# Nanobody substitutions against an EfeO-type cupredoxin-like protein

The surface covered by this nanobody lay on an EfeO-type cupredoxin-like domain-containing protein from Alphaproteobacteria. It combined a loop bearing arginine, aspartate and histidine with neighboring strands and a second loop, which offered aromatic rings, a methionine and another arginine. All structures and binding effects here were calculated, and only experiments could confirm them.

Target sequence: MEDRPVKTLASMLALTATLVTAQGAMAQAAEPTVVMSSMSYGKIPSGLKVGDTVTWINRDSVPHTVTARDHSFDLRVAPGQTVKMPLRKAGVFPFFCTYHTMMRGTLTVAPQ

Starting nanobody: EVQLVESGGGLVQAGGSLRLSCVASGISSVVYIDAWYRQPPGNERDWVATIEDDFTNYADSVKGRFTVSRDNAKNTLYLQMNSLEPEDTATYYCWDWETLIWGQGTLVTVSS

Numbering ran sequentially along each chain, not by an antibody scheme. Substituted residues were always the nanobody's, and their contact partners the target's. Each mutant was made from the running best and compared with it.

## Glutamate in place of Leu100

Leu100, in CDR3, rested against the target's Met102 and Arg104, with a backbone hydrogen bond to Thr101. The glutamate mutant underperformed in silico. Although an acid might have paired with Arg104, no reliable binding pose emerged to explain the result.

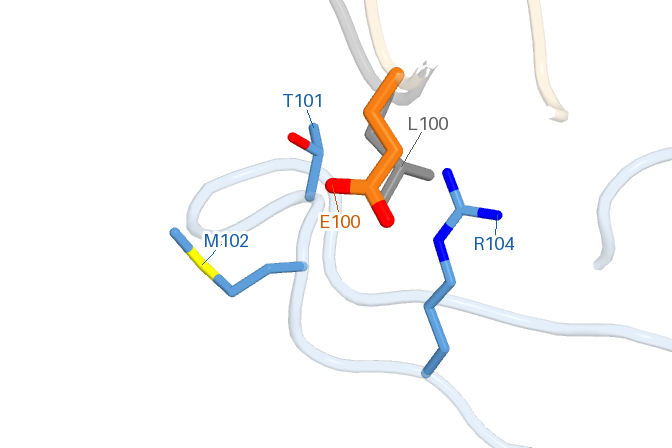
Glutamate in place of Leu100 beside Thr101, Met102 and Arg104, with the old side chain gray, the new one orange and target residues blue. Each close-up shows one of several predicted models, with close polar atoms joined by dashes; the text follows the consensus of the predictions, so the two can differ.

## Aspartate in place of Glu98

Glu98, also in CDR3, formed a salt bridge with the target's Arg69. Aspartate scored about level and was not kept. The shorter acid only grazed Arg69, suggesting that this bridge contributed little.

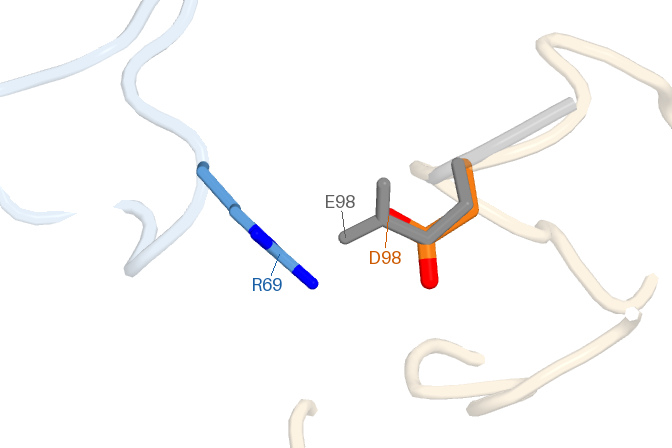
Aspartate in place of Glu98, near Arg69.

## Isoleucine in place of Ser29

Ser29, in CDR1, had no lasting contact with the target. Isoleucine was computed to be roughly neutral and was set aside. It made no steady contact either, so its hydrophobic bulk apparently found no partner.

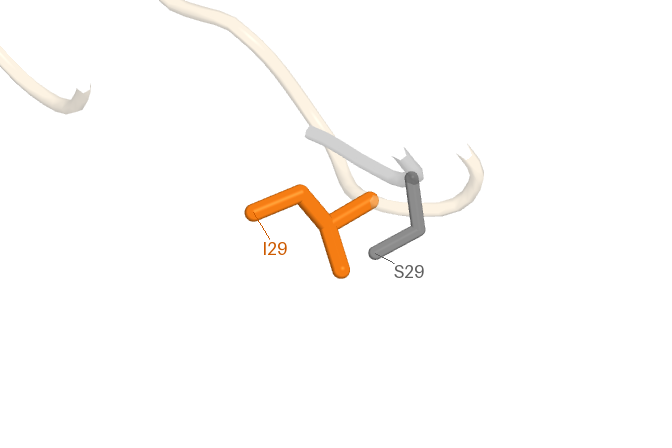
Isoleucine in place of Ser29, with no target residue close enough to draw.

## Serine in place of Tyr32

Tyr32, in CDR1, merely brushed Arg69. The serine mutant outperformed the start in silico and became the running best. Ser32 hydrogen-bonded to Arg69, so a small hydroxyl side chain probably met the arginine more comfortably than the bulky ring had.

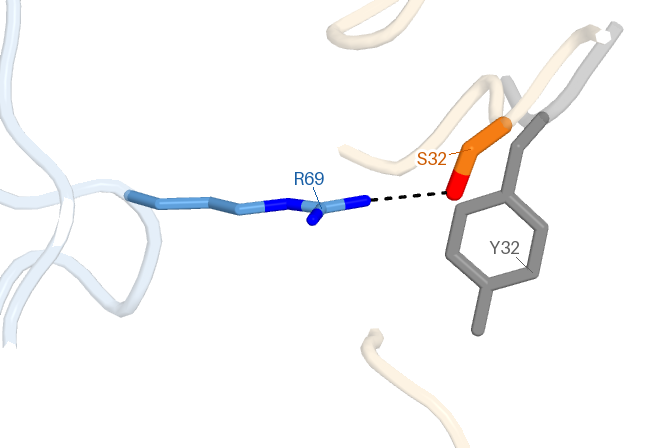
Serine in place of Tyr32, near Arg69.

## Methionine in place of Asp34

Asp34 gave CDR1 a salt bridge to Arg69. With methionine, the mutant was far less likely to bind, by the model, and had no dependable pose. An uncharged side chain could not supply the bridge, on which this design seemed to rely.

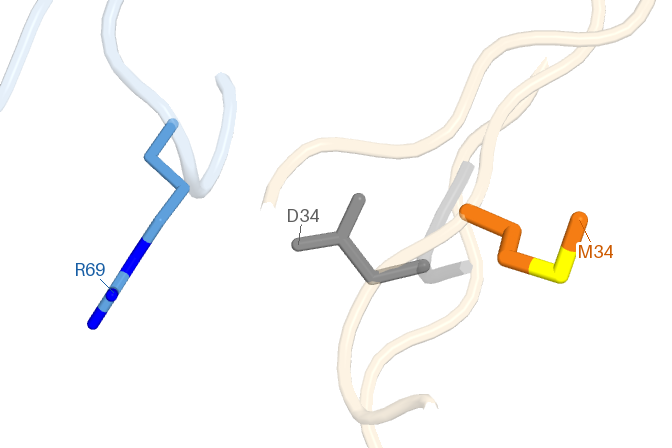
Methionine in place of Asp34, near Arg69.

## Threonine, glutamate, glycine and serine in place of Ser32, Thr50, Asn57 and Leu100

Ser32 hydrogen-bonded to Arg69, and Leu100 lay against Met102 and Arg104. In CDR2, Thr50 skimmed the Arg69 loop and Asn57 hydrogen-bonded to the backbone of Asp70. The mutant scored far below the running best. Its placement was uncertain, and although glycine and serine removed side-chain atoms that had made contacts, no single substitution could be blamed.

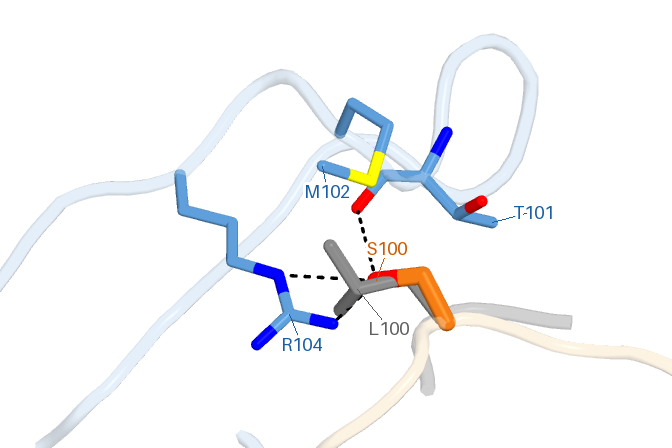
Serine in place of Leu100, near Thr101, Met102 and Arg104.

## Tryptophan in place of Asp34

Asp34 still paired with Arg69. Tryptophan was computed to be strongly unfavorable, and the model could not place the nanobody reliably. As with methionine, the missing charge was a plausible cause, perhaps compounded by bulk.

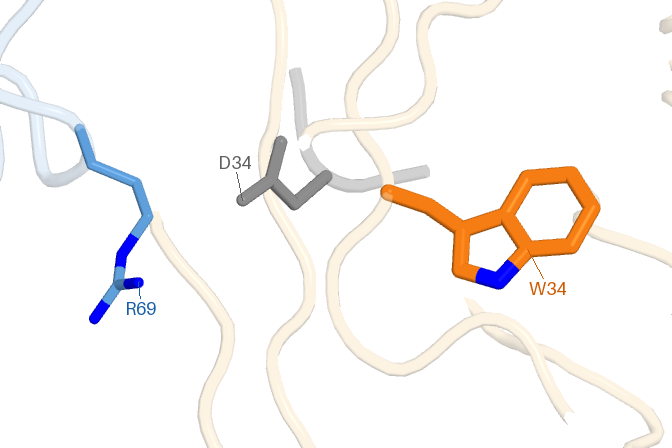
Tryptophan in place of Asp34, near Arg69.

## Glutamine in place of Trp97

Trp97, in CDR3, spread across the target's Arg69, Pro94, Phe95, Phe96 and Arg104. Glutamine underperformed badly in silico, leaving no convincing pose. An indole ring can cover both hydrophobic groups and the flat ends of arginines, which a slim amide probably could not match.

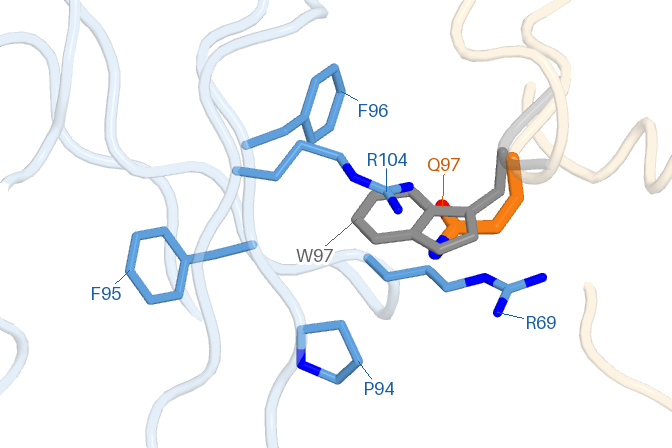
Glutamine in place of Trp97, overlaid on the earlier pose near Arg69, Phe96 and Arg104.

## Threonine, isoleucine, leucine and arginine in place of Ser32, Thr50, Phe55 and Asn57

Ser32 engaged Arg69, Thr50 lightly touched the same loop, and Phe55 and Asn57 of CDR2 met Asp70. This combination scored below the running best. It lacked a trustworthy pose, so the cause remained open.

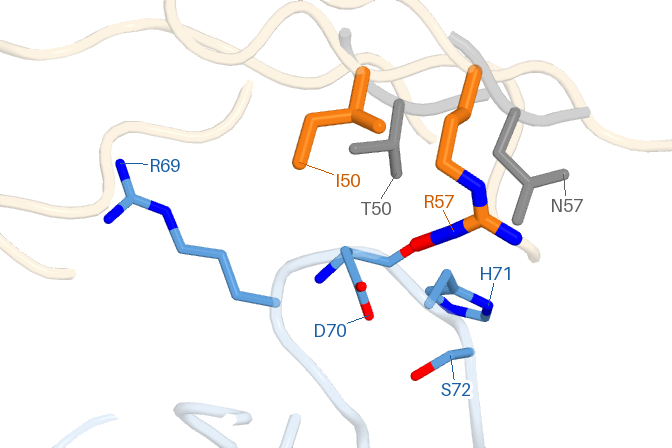
Arginine in place of Asn57 and isoleucine in place of Thr50, near Arg69, Asp70 and His71.

## Methionine, isoleucine, aspartate and glutamate in place of Asp34, Phe55, Glu98 and Leu100

Asp34 bridged to Arg69, which Glu98 now hardly reached. Phe55 leaned on Asp70, and Leu100 on Met102 and Arg104. The model judged the mutant much less likely to bind and found no settled pose. Methionine at 34 and glutamate at 100 had each been unfavorable alone, and nothing here appeared to compensate.

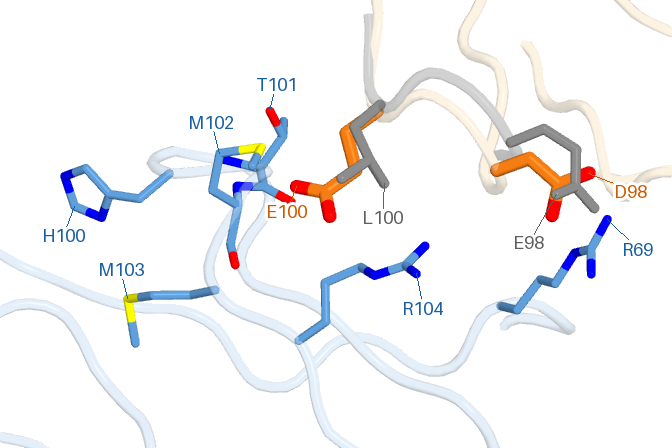
Glutamate in place of Leu100 and aspartate in place of Glu98, overlaid on the earlier pose near Arg69, Met102 and Arg104.

## Serine, phenylalanine, leucine and glutamate in place of Val30, Ile33, Phe55 and Leu100

Val30 and Ile33, in CDR1, had no steady target contacts. Phe55 lay on Asp70, while Leu100 touched Thr101, Met102 and Arg104. The mutant scored above the running best, and all four substitutions were carried forward.

Glu100 preserved the leucine's contacts and added a salt bridge to Arg104, while the other three made no lasting contact. The nanobody's Ser32 and Glu52 lost their bonds to Arg69, and Glu52 came near the like-charged Asp70. The new bridge may have helped, but glutamate had underperformed alone in the starting design, so the credit belonged to the combination.

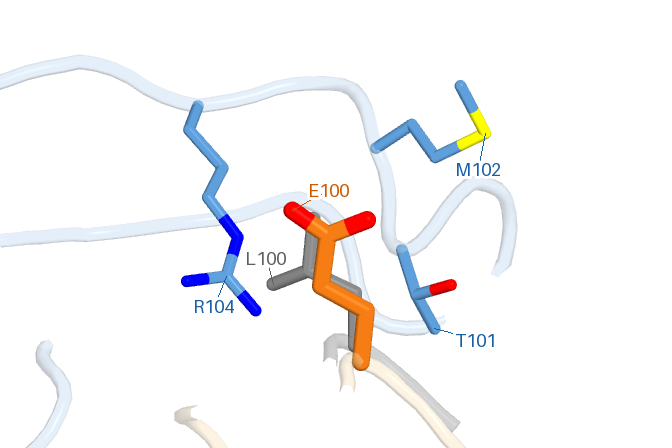
Glutamate in place of Leu100, near Thr101, Met102 and Arg104.

## Methionine in place of Asp34, alongside Phe33

Asp34 had retained its salt bridge to Arg69. Methionine was computed to be favorable this time, and the mutant became the running best.

Met34 made no steady target contact, but neighboring Phe33 now packed against Arg69 and Phe96, and framework Tyr37 hydrogen-bonded to the backbone of the target's Thr98. Glu52 no longer crowded Asp70, while Thr50 lost contact with Asp70 and Trp97 with Phe95. The interface had apparently rearranged, with a ring taking over from the acid at Arg69. That could explain the opposite result when position 33 held isoleucine.

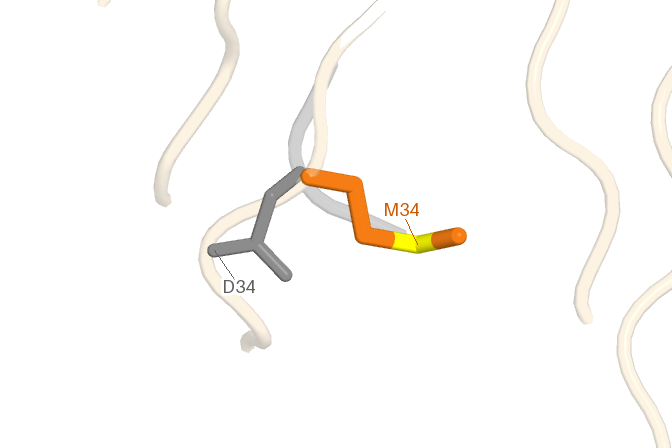
Methionine in place of Asp34, with the old binder overlaid on the new pose and no target residue close enough to draw.

## Histidine, aspartate, histidine and glycine in place of Phe33, Asn57, Trp97 and Glu100

Phe33 and Trp97 both covered Arg69 and Phe96, Asn57 now touched His71, and Glu100 bridged to Arg104. The mutant fell far below the running best in silico, with no credible pose. Smaller, more polar rings and the missing acid could all have contributed.

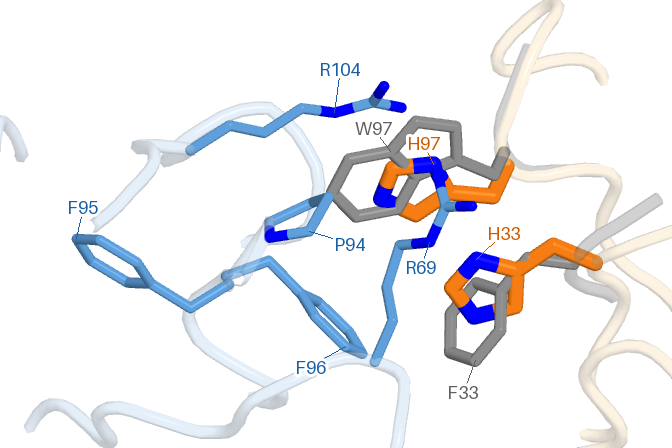
Histidines in place of Trp97 and Phe33, overlaid on the earlier pose near Arg69, Phe96 and Arg104.

## Histidine, arginine, aspartate and phenylalanine in place of Phe33, Leu55, Asn57 and Trp97

Phe33 and Trp97 shared Arg69 and Phe96, Leu55 had settled against Asp70, and Asn57 met His71. These substitutions were computed to be highly unfavorable together. The pose was unresolved, so keeping rings at 33 and 97 was not sufficient in this combination.

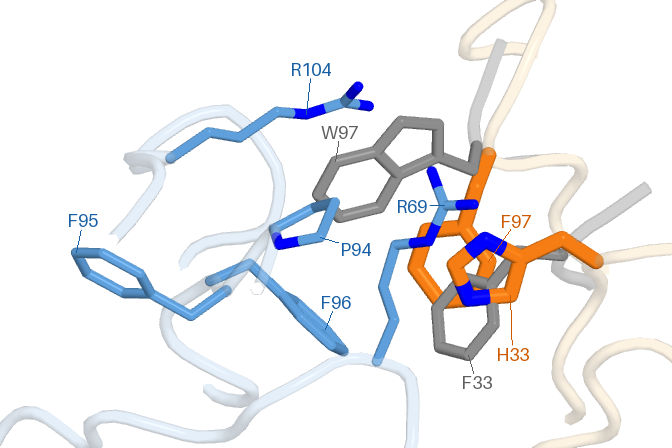
Phenylalanine in place of Trp97 and histidine in place of Phe33, overlaid on the earlier pose near Arg69, Phe96 and Arg104.

## Isoleucine, serine, aspartate and asparagine in place of Phe33, Leu55, Glu98 and Glu100

Phe33 touched Arg69 and Phe96, Leu55 touched Asp70, Glu98 had no steady partner, and Glu100 paired with Arg104. The mutant underperformed in silico.

Ile33 reached Arg69 but not Phe96, and neither Ser55 nor Asp98 held a contact. Asn100 still met Thr101 and Met102 but lacked the salt bridge. Framework Tyr37 lost its hold on Thr98 and Thr101, as did Trp47 on Thr98. These losses probably added up.

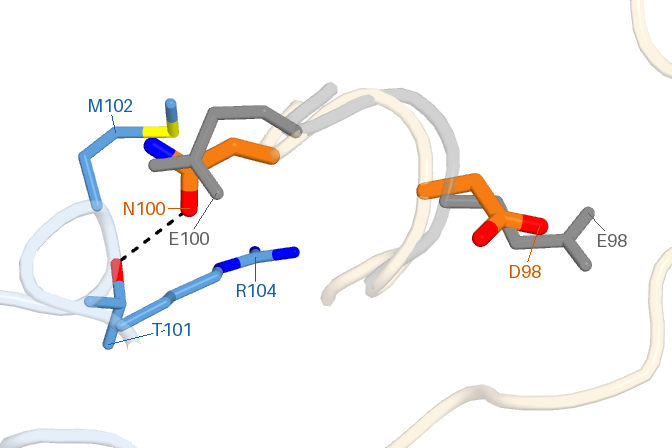
Asparagine in place of Glu100 and aspartate in place of Glu98, near Thr101, Met102 and Arg104.

## Methionine in place of Phe33

Phe33 packed against Arg69 and Phe96. Methionine made binding far less likely, by the model, and yielded no reliable pose. This lone substitution suggested that, with Asp34 gone, a flat aromatic face mattered beyond simple hydrophobicity.

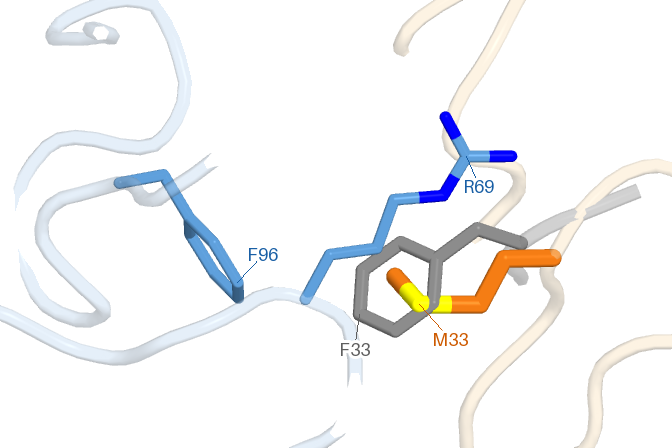
Methionine in place of Phe33, near Arg69 and Phe96.

## Leucine, aspartate, arginine and proline in place of Phe33, Glu52, Asn57 and Glu100

Phe33 lay on Arg69 and Phe96, and Asn57 on His71. Glu52, in CDR2, had regained its bridge to Arg69, while Glu100 paired with Arg104. The mutant scored far below the running best and could not be placed with confidence. Losing the ring, shortening one acid and removing another were all plausible causes.

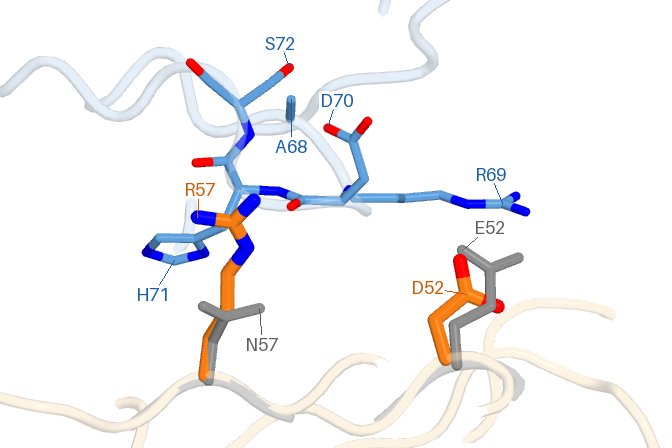
Arginine in place of Asn57 and aspartate in place of Glu52, overlaid on the earlier pose near Arg69, Asp70 and His71.

## What the predictions favored

The best design carried Ser30, Ser32, Phe33, Met34, Leu55 and Glu100. It far outperformed the start in silico, with a moderately confident predicted interface.

Final nanobody: EVQLVESGGGLVQAGGSLRLSCVASGISSSVSFMAWYRQPPGNERDWVATIEDDLTNYADSVKGRFTVSRDNAKNTLYLQMNSLEPEDTATYYCWDWETEIWGQGTLVTVSS

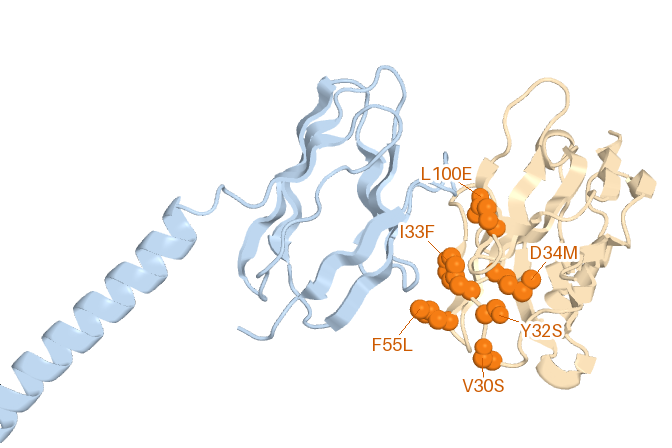
The final complex, with the target pale blue, the nanobody pale orange and side chains that differ from the start as orange spheres.

The predictions favored large aromatic side chains over the target's Arg69 and Phe96, with the clearest evidence for the nanobody's Phe33 and Trp97. Acids flanked these rings, Glu52 pairing with Arg69 and Glu100 with Arg104, although neither was shown to help alone. The nanobody's Tyr37, Trp47, Trp95 and Trp102, never varied, added aromatic coverage around the target's His71, Phe96, Thr98 and Thr101.

The changes to avoid, by the model, were giving up the rings at 33 or 97 in the final arrangement, and removing Asp34 without a ring at 33 available to meet Arg69.